A minibinder against a rubredoxin-like domain, one design at a time

The surface this helical minibinder covered was made mostly of loops. It offered an exposed tyrosine at one end, a nonpolar patch of methionine, phenylalanine, leucine and valine beyond it, and a scattering of charged side chains and backbone groups available for hydrogen bonds. The target was a rubredoxin-like domain-containing protein from Planctomycetota, possibly just one domain of it.

Target sequence: MTSWKCSSCGYQYDAKEPDEKCPSCGKECEFVDVTNYVPKMDRTGRECKCEICGTEVRITQEGGGFLKCCDQLMVLK

Starting binder: SLSAAEENYRRHARNHIKNLREGIKWIKKADPKKKNLIPSIIEQSRGYIDDLEDLAELISGDLKKEALETVRQGEEAIKEGEAKLAS

Co-folded model of the target and the binder:
Amino acid sequence: MTSWKCSSCGYQYDAKEPDEKCPSCGKECEFVDVTNYVPKMDRTGRECKCEICGTEVRITQEGGGFLKCCDQLMVLK
Amino acid sequence: SLSAAEENYRRHARNHIKNLREGIKWIKKADPKKKNLIPSIIEQSRGYIDDLEDLAELISGDLKKEALETVRQGEEAIKEGEAKLAS
Repeated sequence: MTSWKCSSCGYQYDAKEPDEKCPSCGKECEFVDVTNYVPKMDRTGRECKCEICGTEVRITQEGGGFLKCCDQLMVLK
Repeated sequence: SLSAAEENYRRHARNHIKNLREGIKWIKKADPKKKNLIPSIIEQSRGYIDDLEDLAELISGDLKKEALETVRQGEEAIKEGEAKLAS
């Protein structure tokens, strides 16, 4: 199952293959495959350190956020 | 209304906007004598920017505009952080 986006009006729908005309705007448009986005930012396995107290942690699962310790951002090693 | 794919892109975009804004704030207030903090924030902020540029092509409306404006602000902040390191 693939998600398709109309390049003319932005309408999105799920289908095995895209229509020749957009079901929403009716134009013959190019449909872009937008099924899966995987973020390129992945810090899994990287370590962070608090430069105030020296606490160190390792990121075991990418969550996307900055880490804080002692009211300050931790340094990504 | 929105497909599951677009809802996923918008969730990632909102999270990255929030996180990049945090990076911008910390770059602007960081002590330039703390040589490790600014480069760490810059590296992570570039990651958010790269993903937001891709996500902006996959979303629409006010969130797309907000994502692109946040990218512009992030690029400006990174230049400020680099200037702090050079001085």

Every structure and outcome here came from computation, and no affinity was measured.

At the start, the binder's first two helices made the contacts. Its Tyr9, His12, Asp51, Leu55 and Leu58 gathered around target Tyr37, while its Trp26, Leu37, Ile41, Gln44 and Tyr48 covered the nonpolar patch. Each design was compared with the baseline, meaning the best design up to that point.

With Lys34Leu + Gly47Val, predicted affinity rose. Binder Gly47, in the second helix, had only grazed target Met41, whereas valine rested against both Lys40 and Met41. In a binder loop, Lys34 had made no lasting contact, and leucine just brushed target Glu51 and Gln72. Binder His16 also settled against target Pro39, though Asp51 lost a hydrogen bond to the target's Met41 backbone. Filling the space beside glycine seemed the likelier benefit, but the substitutions were not separated. Both entered the baseline.

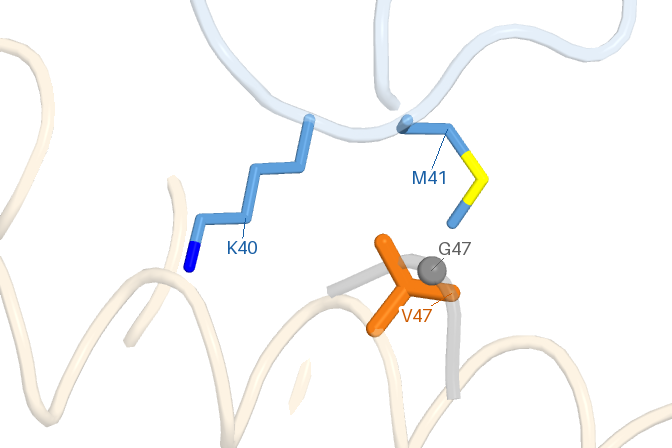
Gly47Val beside target Lys40 and Met41, with the old side chain in gray, the new one in orange and target residues in blue. Here and below, any dashes link polar atoms that lie close in one sampled model; the description keeps to bonds found in a majority of the models.

When Ala5Ser went into the first helix, predicted affinity fell. Alanine had lightly touched target Ser3, Gln12, Val34 and Thr35, and serine kept only a faint contact with Gln12. The added hydroxyl apparently found no partner in this model, and the baseline stayed.

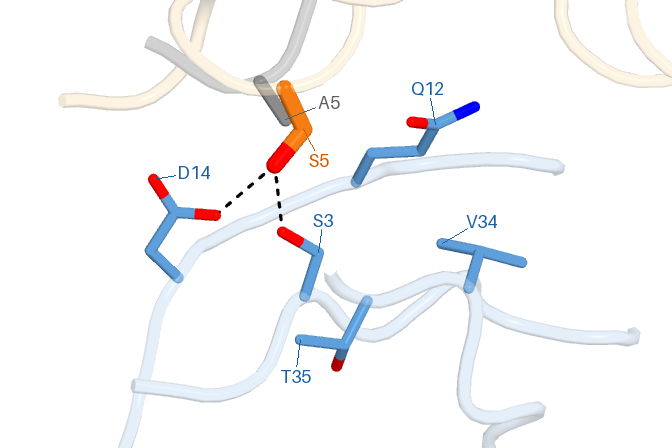
Ala5Ser with target Ser3, Gln12, Asp14, Val34 and Thr35.

For Tyr9Ile + Tyr48Glu, the computed verdict was far worse. Isoleucine still lay against target Val34 and Tyr37 but could not make tyrosine's hydrogen bond to the Val34 backbone. Binder Tyr48 had covered target Met41, Gly64 and Phe66 and bonded to the Gly64 backbone, while glutamate retained only Met41. Placing a charge where a ring had covered nonpolar surface was probably costly, although either substitution could have contributed.

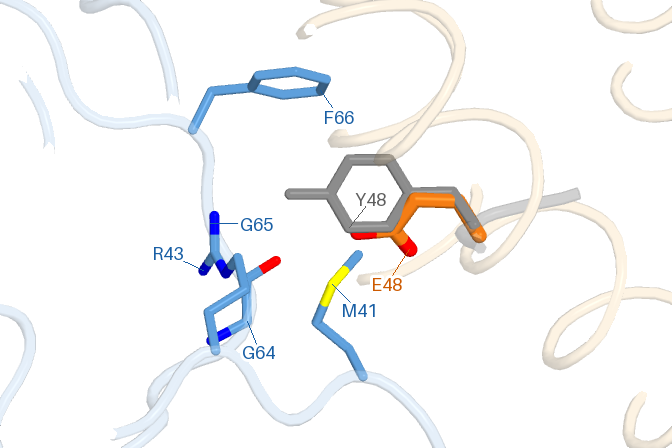
Tyr48Glu with target Met41, Arg43, Gly64, Gly65 and Phe66.

If Leu55Ile were made, the prediction went, binding would be compromised. Both side chains met target Tyr37 from the second helix, and binder Leu58 even gained contact with target Val34, so the contacts did not explain the drop. Isoleucine's branch near the backbone may have suited the helix less well.

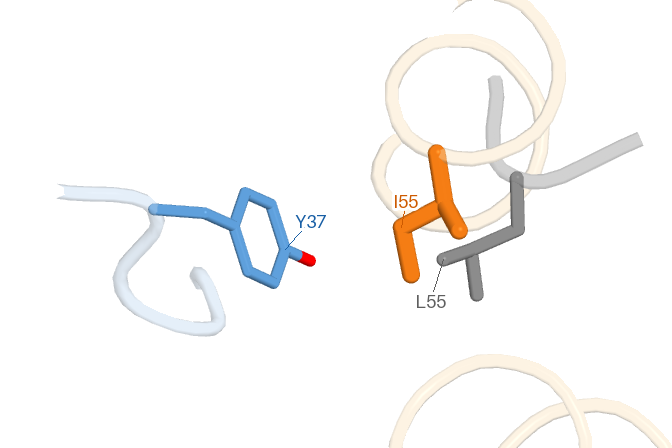
Leu55Ile beside target Tyr37.

In modelled binding, Asp50Thr left the binder inferior to the baseline. This aspartate in the second helix had formed a salt bridge with target Lys40. Threonine still touched the lysine but carried no charge, which suggested that the charge pairing had mattered.

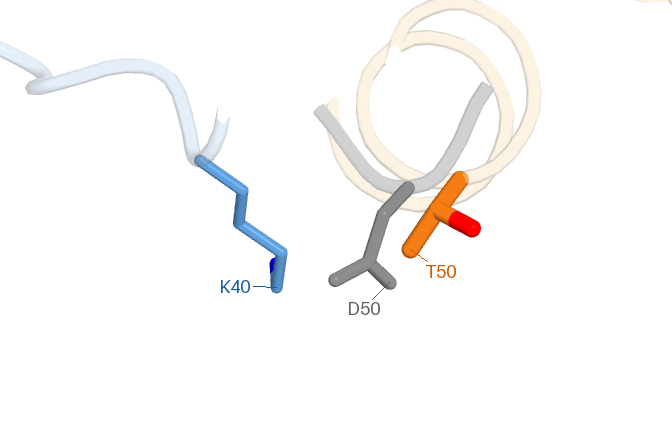
Asp50Thr beside target Lys40.

Lys64Arg was predicted to make the binder bind better. The position lay in the third helix, where neither residue had any persistent contact with the target, so the interface offered no explanation. Arginine was carried into the baseline.

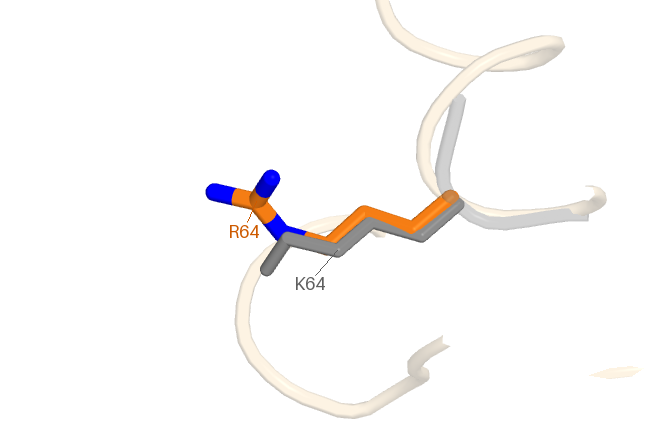
Lys64Arg, with no target residue near enough to be drawn.

With Leu34Tyr + Asp51Gln, predicted affinity fell sharply. The complex could no longer be modelled with confidence, leaving no new contacts to read. Binder Leu34 had been marginal, but Asp51 had nestled against target Tyr37, Pro39 and Lys40, with hydrogen bonds to Tyr37 and the Lys40 backbone. A longer, neutral side chain plausibly disrupted that network, though the tyrosine could not be cleared of blame.

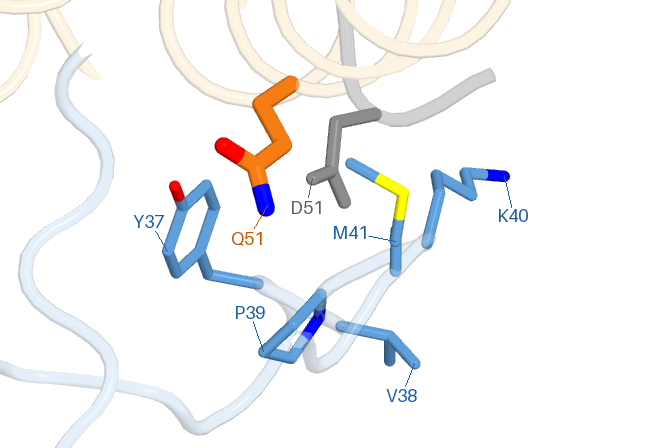
Asp51Gln with target Tyr37, Val38, Pro39, Lys40 and Met41.

When Ser3Ala + Ser45Phe + Asp51Tyr went in, expected affinity dropped steeply, again without a reliable placement of the binder. Binder Ser3 had been out of steady contact, and Ser45 had only skimmed target Phe66. Either new ring might have crowded the interface. This design and the previous one both removed Asp51, which pointed to that residue without isolating it.

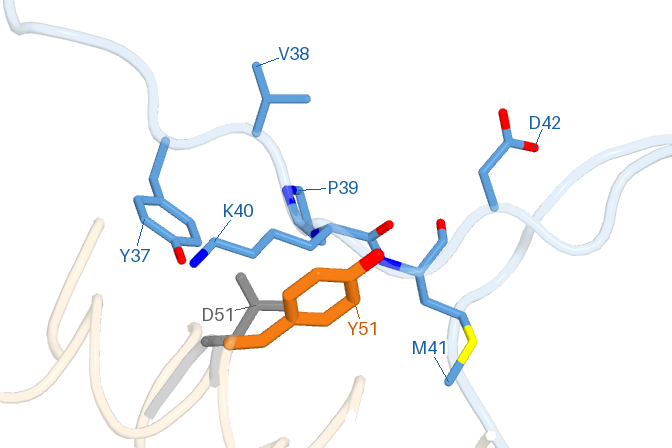
Asp51Tyr, laid onto the earlier design's pose, with target Tyr37 through Asp42.

His16Lys + Asn36Glu + Gln44Ala came out far worse in the prediction. Lysine loosened histidine's contact with target Pro39. Binder Asn36 had hydrogen-bonded to target Glu51, and glutamate put a like charge there instead. Binder Gln44 had reached target Met41, Arg43, Phe66 and Leu76, with a hydrogen bond to Arg43, and alanine kept only Phe66. Repulsion and lost packing were both credible causes.

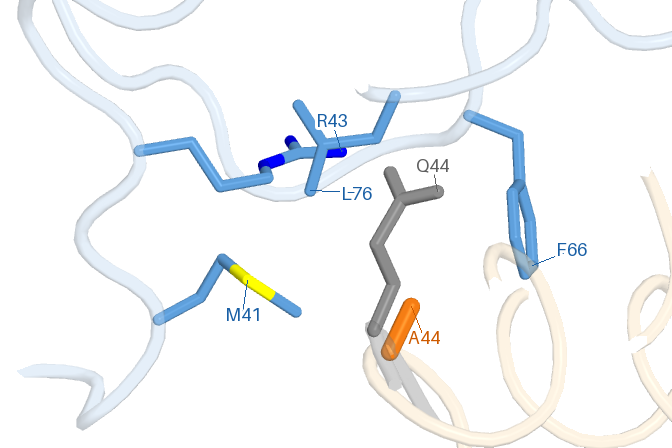
Gln44Ala with target Met41, Arg43, Phe66 and Leu76.

If Ala5Ser were made on the baseline that now carried Arg64, binding would probably be weakened, by this prediction. Serine traded alanine's light contacts with target Ser3 and Thr35 for a hydrogen bond to Ser3. A hydrogen bond alone was evidently no guarantee of a gain.

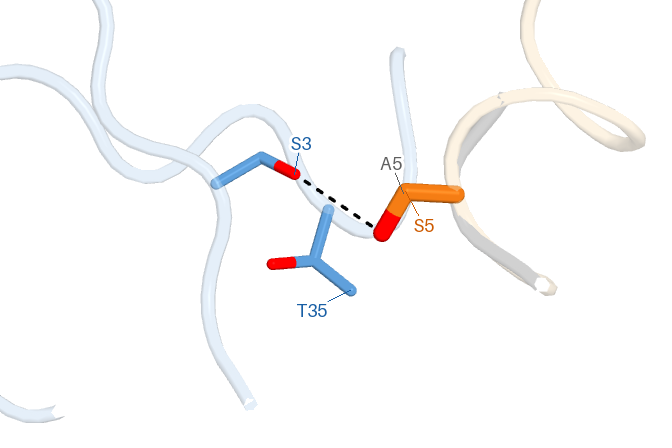
Ala5Ser with target Ser3 and Thr35, the old binder laid onto the new pose.

As for predicted binding, Leu34Arg + Val47Ala put the binder far below the baseline. Arginine gained a salt bridge with target Glu51 and a hydrogen bond to Gln72. However, alanine gave up valine's contact with target Lys40, binder Leu37 came away from target Gln72, and binder Gln44 from target Met41. The lost packing may have outweighed polar contacts that had to compete with water.

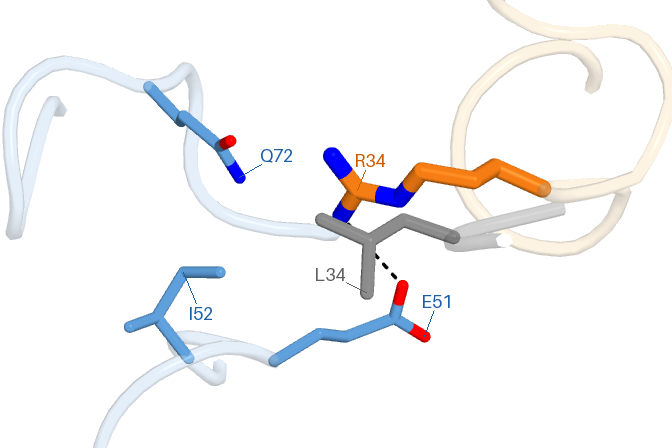
Leu34Arg with target Glu51, Ile52 and Gln72.

Ala5Ser + His16Gln + Pro39Ala made the binder bind better in the model. This time serine hydrogen-bonded to target Asp33, and binder Asn8 gained a bond to the target's Tyr37 backbone. Glutamine touched target Pro39 less than histidine had. The binder's own position 39 made no steady contact before or after, but replacing proline with alanine may have eased the second helix. Since serine alone had twice fared worse, any benefit from it presumably depended on its companions. All three joined the baseline.

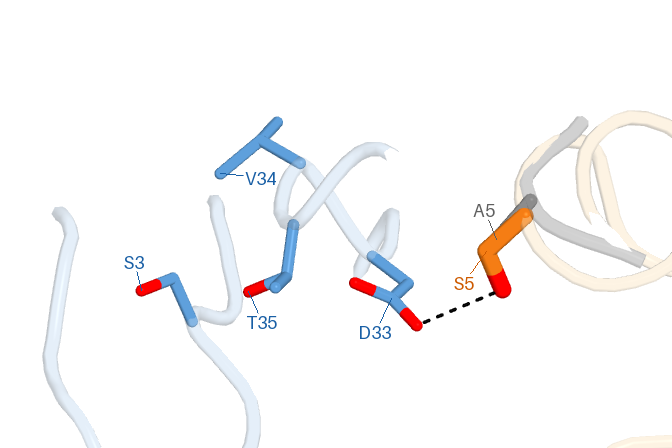
Ala5Ser with target Ser3, Asp33, Val34 and Thr35.

With Asn8Val, computed affinity went down. Valine had no polar group to keep the new bond from the first helix to the target's Tyr37 backbone, and merely brushed target Asn36. As a lone substitution, it supported the value of that bond.

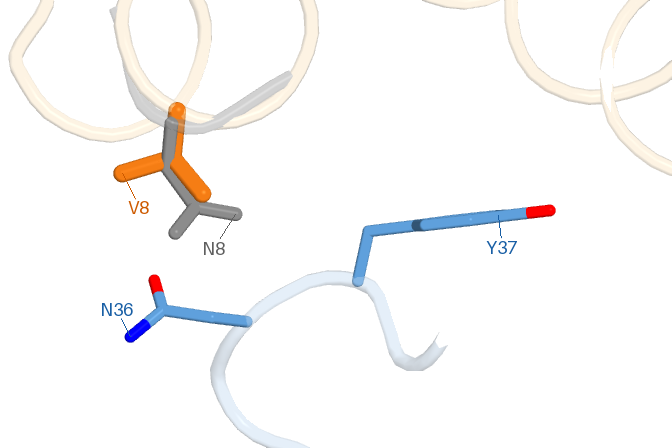
Asn8Val with target Asn36 and Tyr37.

When Asn36Ala + Glu43Leu + Leu55Phe went in, predicted affinity declined. Binder position 36 stayed in faint contact with target Glu51 and Val75, while leucine lost Glu43's salt bridge to target Arg46. Phenylalanine spread across target Tyr37, Val38 and Pro39, but binder Asn8 and Asp51 lost hydrogen bonds to Tyr37, even as Asp51 gained a salt bridge with target Lys40. The larger ring may have displaced its polar neighbors.

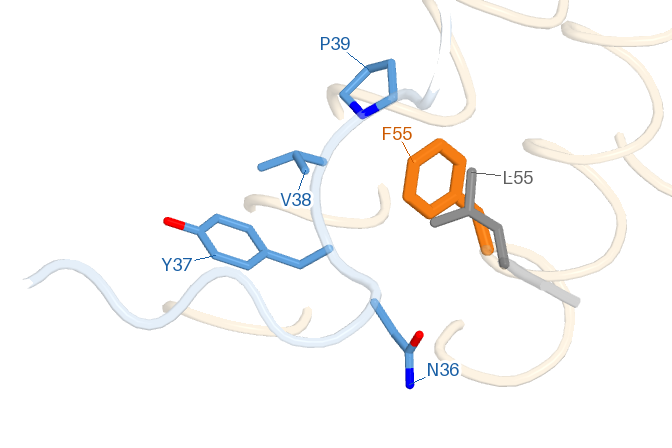
Leu55Phe with target Asn36, Tyr37, Val38 and Pro39.

The computed call on Glu43Asp + Tyr48Leu + Asp54Ala was far worse. Aspartate kept the charge but seemed too short to reach target Arg46. Leucine held target Met41 and Phe66 but lost Gly64 and its backbone hydrogen bond. Alanine exchanged a salt bridge with target Lys40 for contact with Tyr37. Binder Asn8 also lost its bond, so the cost could not be assigned to one position.

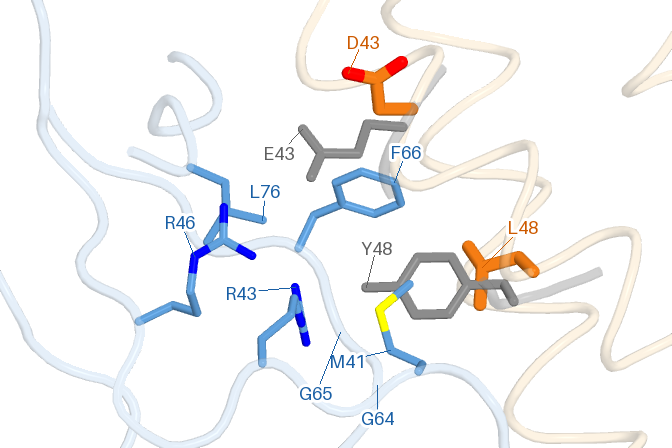
Tyr48Leu and Glu43Asp with target Met41, Arg43, Arg46, Gly64, Gly65, Phe66 and Leu76.

If Ile41Met + Gln44Met were made, binding would be expected to suffer badly. Binder Ile41 had touched target Phe66 and Leu73, and methionine kept only Leu73. At binder position 44, methionine preserved glutamine's packing partners but not its hydrogen bond to target Arg43. Binder Asn19 also lost its bond to the target's Gly64 backbone. Nonpolar bulk apparently could not replace shape and polarity.

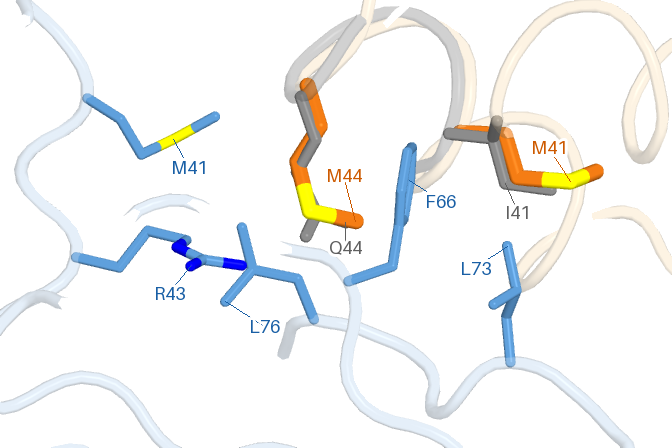
Gln44Met and Ile41Met with target Met41, Arg43, Phe66, Leu73 and Leu76.

The best design overall therefore carried Ala5Ser + His16Gln + Lys34Leu + Pro39Ala + Gly47Val + Lys64Arg. It was predicted to bind far better than the starting binder, with a confidently modelled interface.

Its sequence: SLSASEENYRRHARNQIKNLREGIKWIKKADPKLKNLIASIIEQSRVYIDDLEDLAELISGDLRKEALETVRQGEEAIKEGEAKLAS

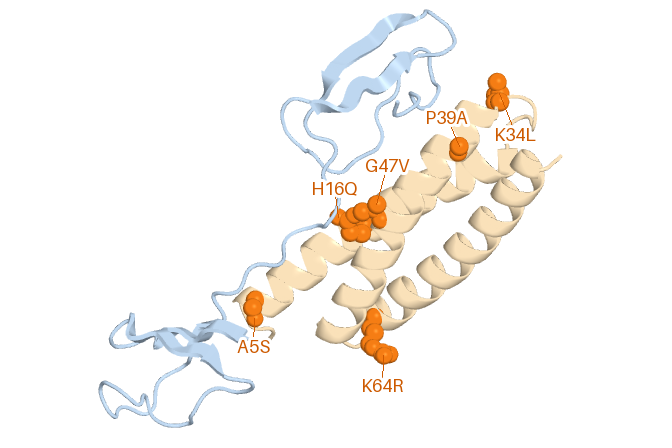
The whole final complex, with the target in pale blue, the binder in pale orange and side chains that differ from the start as orange spheres.

Around target Tyr37 through Met41, the predictions favored a close fit with specific polar partners. On the binder, that meant Asn8 and the short Asp51 for hydrogen bonds, Tyr9 and Leu55 against the target's tyrosine, Val47 against target Lys40 and Met41, and acids at 50 and 54 near that lysine. Around target Phe66, they favored binder Ile41 for packing, with Gln44 and Tyr48 both packing and hydrogen bonding, and Glu43 long enough to reach target Arg46. Binder Trp26 and Leu37 covered target Leu73 throughout the retained designs but were never varied.

The predictions argued against enlarging binder Asp51, shrinking Val47, placing an acid beside target Glu51, and removing the polar groups of Asn8, Gln44 or Tyr48. Support was most direct at binder positions 8, 50 and 55, which were tested singly, while the other preferences were inferred from combined substitutions.